Q: The target is a bacterial Sel1 repeat family protein.

Target sequence: MKLQEFKKLLSASQPPQDFPLPLQALWYEAKGDWHHAHHLAQSAGDKAGAWVHAYLHRKEGDLSNAAYWYSRAGQTPPQSPLATEWEDITQALLQQHT

Starting minibinder: MLTAEQVRAVMAELRALRAEAERLGIREEVEPRYQKIMAELRDLLAGKGGLTEAERQAVFHKGERIIKILQRHIRIARGEPPVYN

Folding the sequences together gives this model.
């Protein structure tokens, strides 16, 4: 699935339930549900979940927490805008699963 | 549904953490986040803004996250390991 197809899913009332938890978290964050997104990212327990987890803390301004989770994800904290990072993570995770 | 008692409990915890930050000499590090979230929680209790239940829950959960951030500042000031979550 490509990024633009994933963005069309944002019109639904919930994410595809068969998607990995990190992709579901990105769906909820895009819908404005930071808390649910955080829960799903934390529950994933893998590097993809850690990457989304780091992004969520960067978005809320908890930069020390974000730095910890970027390290767990094996990612360098980006200097790009938050919206650009959301797209970059989503695109990367979709490539890993489609 | 979010209750006023739940919101007041979060506000009470934030007041306690801000008081502890002051005792530890780190008030300035926590004050901006404290003031902003307390204003939002006060507006939530007052019913301002015409928020949906989902939006009310979002503000409440933001309060819970600020508690964790302030706790981390306090742990660092005490020389304790920070908690990341």
């Amino acid at each position: 699935m490509k990024l633009q197809e994933f963005k069309k899913l944002l019109s639904a009332s919930q994410p595809p339930q068969d998607f990995p938890l990190p992709l579901q978290a990105l769906w909820y964050e895009a819908k404005g549900d930071w808390h649910h997104a955080h829960h799903l990212a934390q529950s994933a327990g893998d590097k993809a979940g850690a990457w989304v987890h780091a992004y969520l803390h960067r978005k809320e301004g908890d930069l020390s927490n974000a730095a910890y989770w970027y390290s767990r994800a094996g990612q360098t904290p980006p200097q790009s805008p938050l919206a650009t990072e959301w797209e970059d993570i989503t695109q990367a995770l979709l490539q890993q699963h489609t | 549904m979010l209750t006023a008692e739940q919101v007041r409990a979060v506000m009470a915890e934030l007041r306690a953490l801000r008081a502890e930050a002051e005792r530890l000499g780190i008030r300035e590090e926590v004050e901006p986040r404290y003031q902003k979230i307390m204003a939002e929680l006060r507006d939530l209790l007052a019913g301002k803004g015409g928020l949906t239940e989902a939006e009310r829950q979002a503000v409440f959960h933001k309060g819970e996250r600020i508690i964790k951030i302030l706790q981390r500042h306090i742990r660092i000031a005490r020389g304790e390991p920070p908690v990341y979550n």

The structures and binding effects here are model predictions, so experiments might show something different.

The first step is H61->S in the binder. Would it hold the target more firmly?

A: No, less firmly, by the prediction. H61, in the binder's third helix, rests against target H35, and with serine there the binder has no reliable placement on the target. Serine is probably too short to replace the contact made by the ring. The starting design remains the parent sequence, the best so far and the one each step builds on.

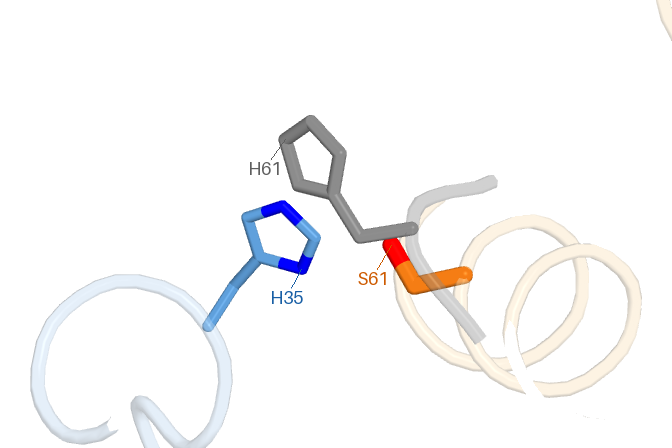
H61->S beside target H35, with the old side chain in gray, the new one in orange and the target residue in blue. Throughout, dashed lines are the polar contacts of just the one model drawn; the text follows the consensus of the predictions, so the two can differ.

Q: Describe the binding consequence of I69->D/N85->Y.

A: Decline, as modelled. Binder I69, in helix 3, lies against target D62, while the backbone of N85, at the end of the binder's tail, hydrogen-bonds to target H38, H53, H57 and N65. The variant finds no dependable binding position. An aspartate beside target D62 may cause charge repulsion, but the two changes cannot be judged separately. Neither is kept.

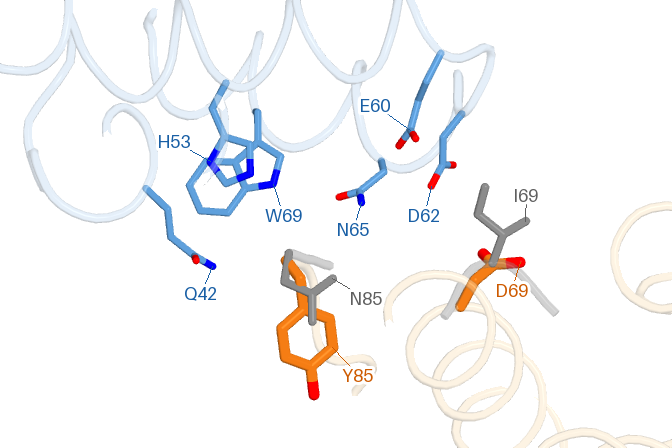
I69->D/N85->Y with target Q42, H53, E60, D62, N65 and W69.

Q: How does H61->Y/N85->V alter the interaction between binder and target?

A: The predicted interaction is enhanced. Binder Y61 sits against target H35 as the histidine does, and the backbone of V85 keeps the hydrogen bonds to target H57 and N65, though not those to H38 and H53. The larger ring may cover H35 better, or valine may suit the tail's shape, but this step cannot tell which matters. Both changes enter the parent sequence.

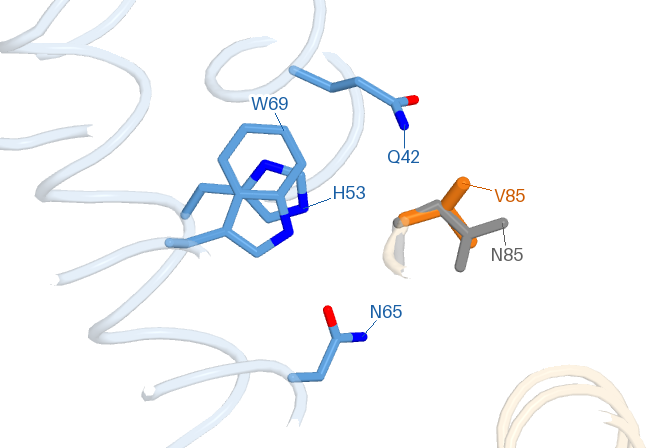
N85->V among target Q42, H53, N65 and W69.

Q: Rate R33->F/R72->V as positive, negative or null for affinity.

A: Negative, most likely, and the computed loss is large. R33, in binder helix 2, hydrogen-bonds to the backbone of target G61. R72, in binder helix 3, forms a salt bridge with target D62 and touches N65. Neither hydrophobic replacement can make those polar bonds, which may be why no convincing complex emerges. The pair is dropped.

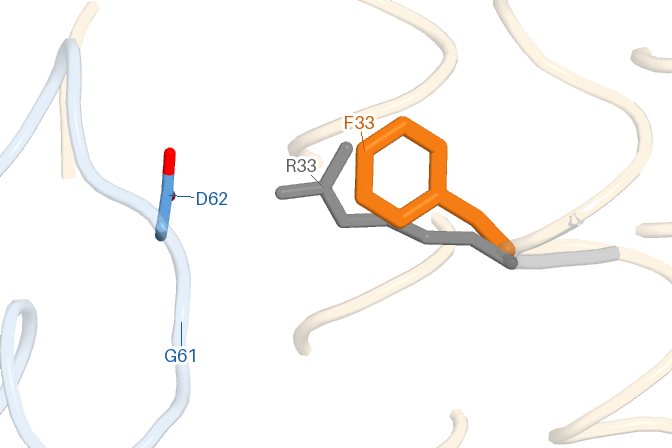
R33->F near target G61 and D62, with the variant laid onto the parent's pose.

Q: With P32->A, would the binder grip the target more firmly?

A: No, it is expected to hold about as firmly as before. Position 32 is in binder helix 2, and neither proline nor alanine makes lasting contact with the target from there. Alanine generally suits a helix better, but no benefit shows here, and the parent sequence keeps proline.

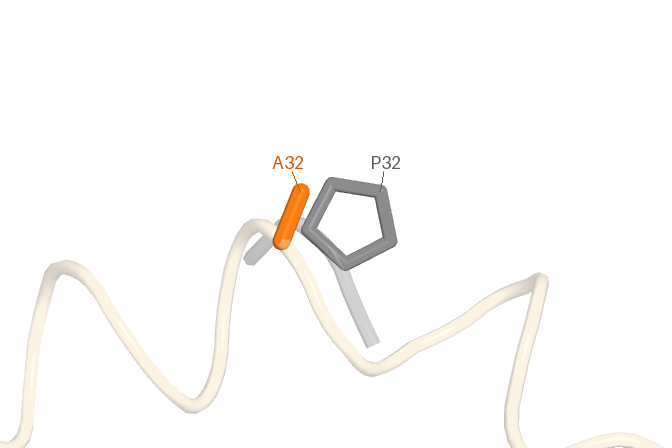
P32->A, with no target residue near enough to draw.

Q: What does Y61->F/R72->K do to binding?

A: Decline, and a steep one in the prediction, with no trustworthy pose left. Phenylalanine keeps the ring that meets target H35 but lacks the hydroxyl. Lysine keeps the positive charge facing target D62 but lacks arginine's broad, flat guanidinium group. Both changes are chemically mild, yet together they seem to remove something important. The parent sequence stands.

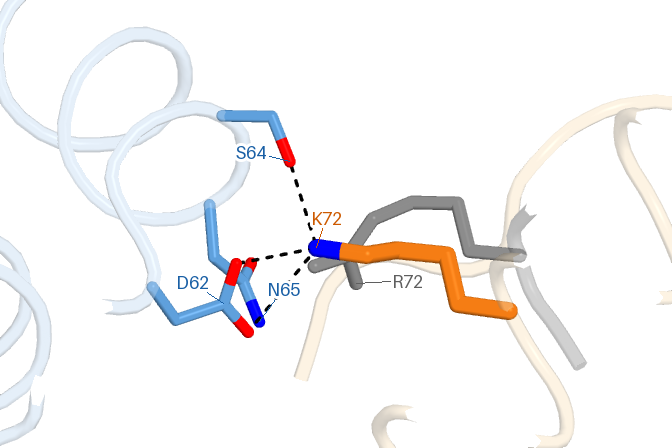
R72->K beside target D62, S64 and N65.

Q: State how Y61->Q/V85->N alters the interaction.

A: It is greatly diminished in the model, and the binder's position becomes uncertain. Glutamine takes away the ring against target H35, while asparagine restores the starting residue where the binder's backbone bonds to target H57 and N65. Since the starting design docks with N85, losing the ring is a plausible cause, although the pair does not prove it. Neither change carries forward.

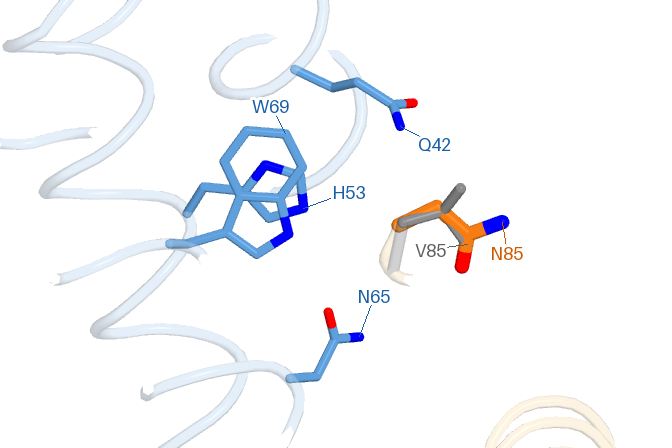
V85->N with target Q42, H53, N65 and W69.

Q: Is Y61->H/R72->L positive, negative or null for affinity?

A: Most likely negative, by a wide predicted margin, and no clear binding arrangement survives. Histidine at binder position 61 can meet target H35, as the starting design shows. Leucine at 72, however, cannot replace the salt bridge to target D62. That makes it the likelier culprit, though giving up tyrosine may also cost something. Both are discarded.

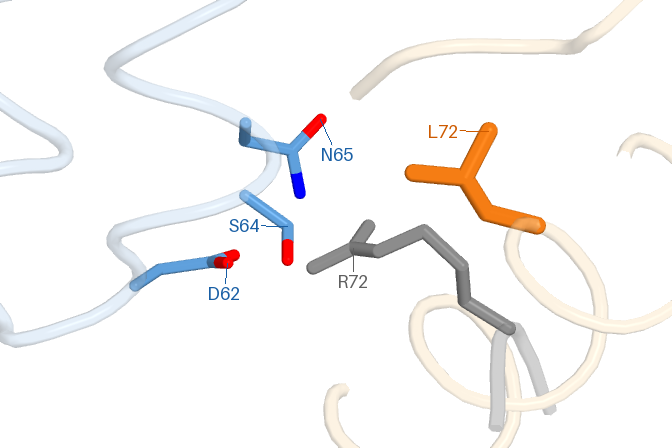
R72->L next to target D62, S64 and N65.

Q: Would Y61->S on its own give a firmer hold?

A: No, the predicted hold is far weaker. Without the tyrosine against target H35, the binder has no settled place on the target. Serine fares badly whether it replaces histidine or tyrosine, which suggests that this spot needs a side chain with the reach and flat surface of a ring. Y61 stays.

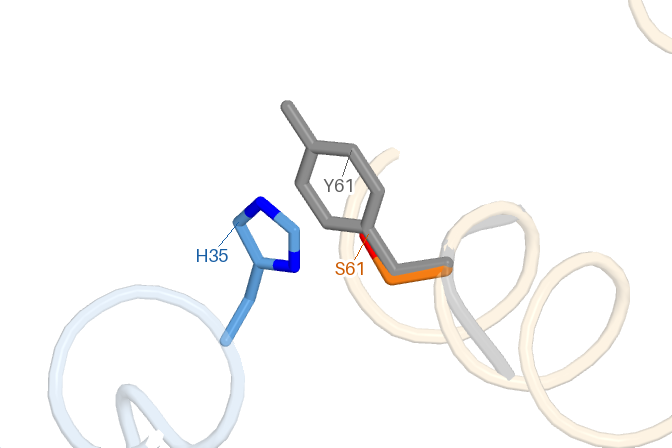
Y61->S by target H35, with the variant overlaid on the parent's pose.

Q: Give a verdict on the binding consequence of R65->T.

A: Decline, according to the prediction. R65, in binder helix 3, lies against target W34 and forms a salt bridge with E60. Threonine touches target H38 instead, and the binder shifts. Its Y61 moves from target H35 to H39, and its K62 takes over H35. Binder R33 trades its bond to the target G61 backbone for a salt bridge with E60, and binder I69 leaves target D62. The new contacts apparently do not make up for the old, so the long, charged arginine may help hold the helix in place. It is retained.

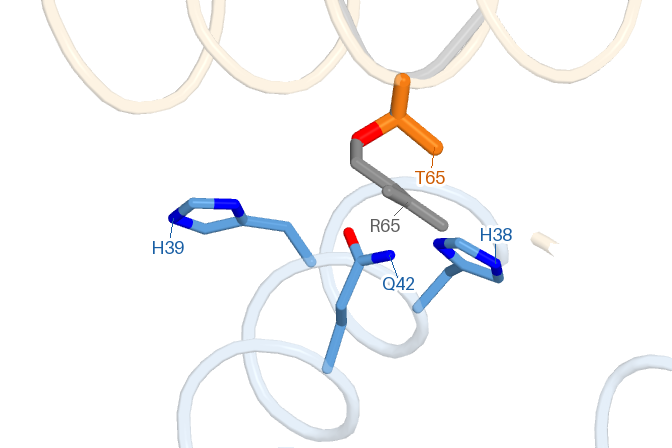
R65->T with target H38, H39 and Q42, the old binder laid onto the new pose.

Q: What does E29->Q do to the interaction?

A: It leaves the modelled interaction essentially unaltered. Neither glutamate nor glutamine at this position in binder helix 2 engages the target consistently, so the negative charge seems to matter little. The parent sequence keeps E29.

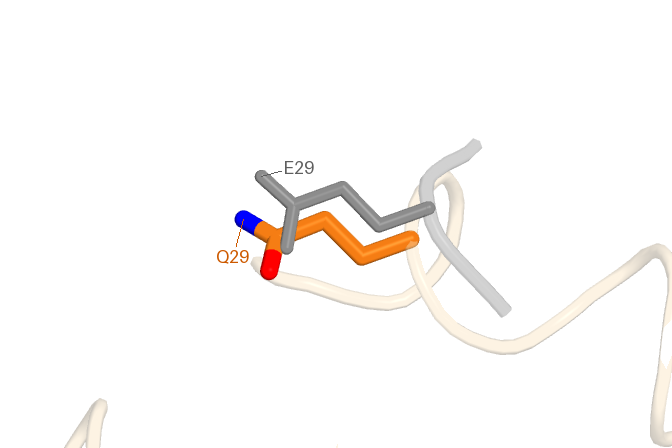
E29->Q, with no target residue within drawing distance.

Q: Rate Y84->S for affinity: positive, negative or null?

A: Negative, most likely, with a large computed drop. Y84, in the binder's tail loop, spreads across S64, N65 and Y68 on a target helix. With serine, the binder cannot be placed with confidence. Serine still has a hydroxyl, so the missing ring and its reach probably account for the loss. The change is not kept.

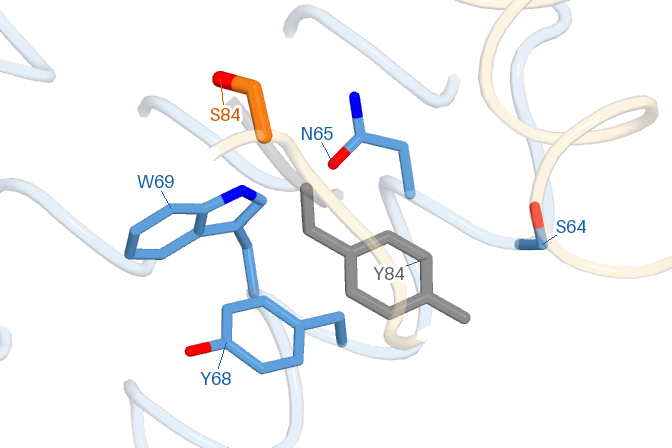
Y84->S with target S64, N65, Y68 and W69, the variant set onto the parent's pose.

Q: Would the binder hold on more firmly with Y61->T/R72->N?

A: No, much less firmly, as predicted, and without a well-defined pose. Threonine offers target H35 no ring, and asparagine is neutral and probably too short to stand in for arginine at target D62 and N65. Either change could be responsible, and the parent sequence takes neither.

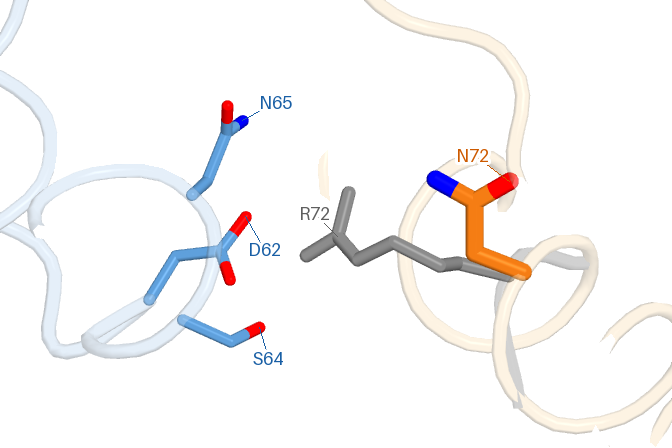
R72->N near target D62, S64 and N65, with the variant superimposed on the parent's pose.

Q: Sum up the effect of I69->Y on binding.

A: Improvement, and the predicted gain is large. Tyrosine lies against target D62, as isoleucine does from the same place in helix 3. Elsewhere, binder R33 gains a salt bridge with target E60, and binder Y84 loses touch with target S64. A broad ring with a polar tip may suit this acidic loop better than a purely hydrocarbon side chain, and the added salt bridge may help too. Y69 joins the parent sequence.

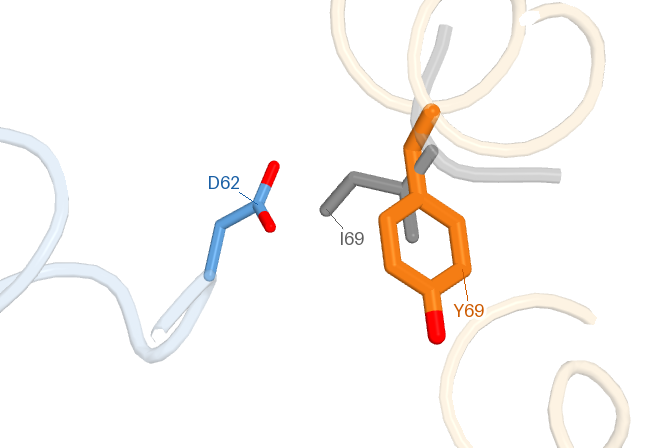
I69->Y against target D62.

Q: How is the interaction altered by Y84->L?

A: It is sharply diminished in the prediction. Binder Y84 now rests on target N65, Y68 and W69, and the leucine variant yields no reliable complex. Since neither serine nor leucine substitutes, a hydroxyl or hydrophobic bulk alone seems insufficient, and the aromatic target residues probably favor a flat ring. Y84 remains.

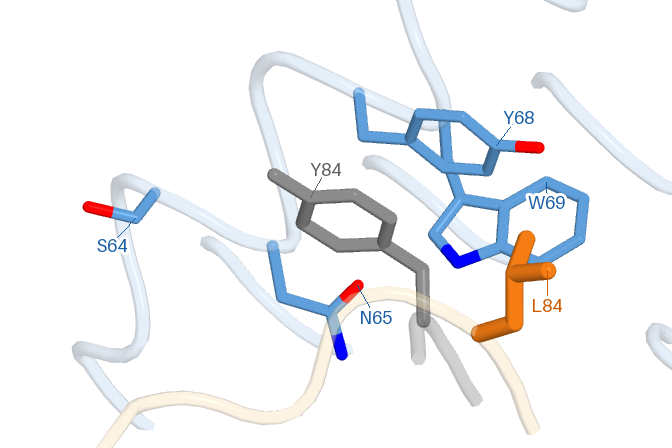
Y84->L among target S64, N65, Y68 and W69.

Q: For affinity, is R65->Q/R72->H positive, negative or null?

A: Negative, most likely, and strongly so in the model. Binder R65 contacts target W34 and pairs with E60, while binder R72 pairs with target D62 and touches N65. Glutamine is neutral and histidine mostly so, which would remove both salt bridges and may explain why the docking becomes uncertain. The share of each change is unknown, and both are set aside.

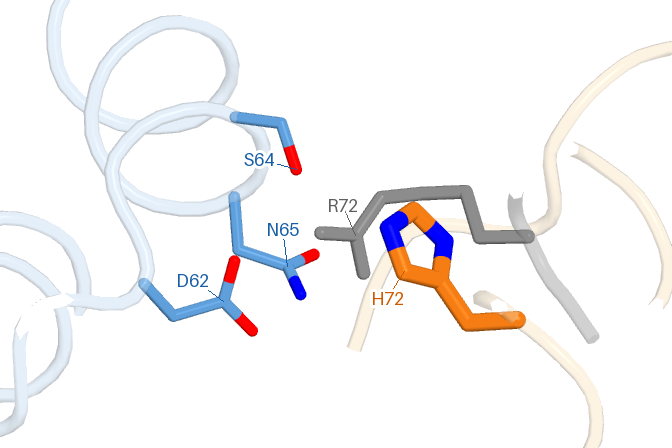
R72->H beside target D62, S64 and N65.

Q: With R72->Q alone, would the binder hold the target more firmly?

A: No, it is predicted to hold far less firmly, with no dependable pose. Glutamine can form hydrogen bonds but has no charge to pair with target D62. This step isolates binder position 72, and it supports the idea that losing this arginine contributes to the declines in the paired changes. R72 stays.

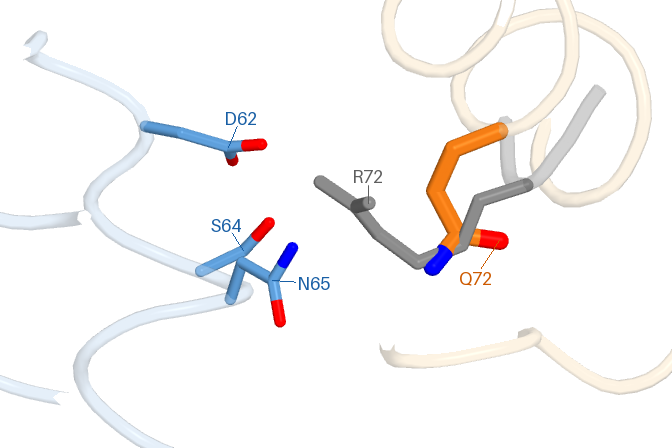
R72->Q with target D62, S64 and N65.

Q: What verdict describes the binding consequence of V85->N?

A: Decline, as computed. The backbone at binder position 85 keeps its hydrogen bonds to target H57 and N65 and even adds one to H38, so the contacts do not explain the result. The comparison does favor valine on its own in this background, and the parent sequence keeps it.

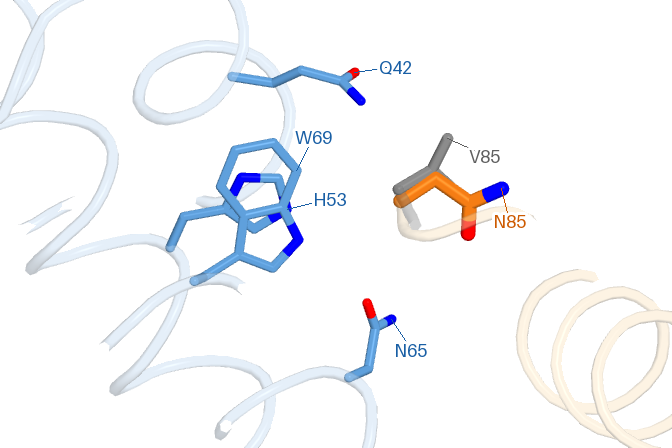
V85->N near target Q42, H53, N65 and W69.

Q: Which design comes out best overall?

A: The one carrying H61->Y/I69->Y/N85->V. It is predicted to bind far better than the start, and its interface is modelled with confidence.

Final sequence: MLTAEQVRAVMAELRALRAEAERLGIREEVEPRYQKIMAELRDLLAGKGGLTEAERQAVFYKGERIIKYLQRHIRIARGEPPVYV

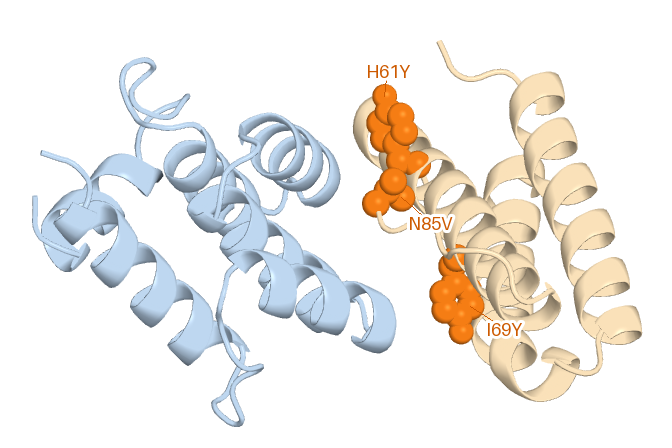
The whole final complex, with the target in pale blue, the binder in pale orange and the side chains that differ from the start as orange spheres.

Q: What does this target want from a binder?

A: The predictions favor arginines facing the target's acidic E60 and D62. Binder R72 pairs with D62, and binder R65 pairs with E60 while lying against target W34. Binder R33 also reaches E60, though its contribution is never tested alone.

Around those charges they favor aromatic rings: binder Y61 on target H35, binder Y69 on target D62, and binder Y84 on target N65, Y68 and W69. At binder position 85, where the backbone bonds to target H57 and N65, they prefer valine to asparagine.

They argue against shorter, neutral side chains at binder positions 65 and 72, and against giving up the ring at 61 or 84. Lysine at 72 and aspartate at 69 also look unfavorable, although each appears only alongside another change. The changes tried at binder positions 29 and 32, away from the contacts, make little difference to predicted binding.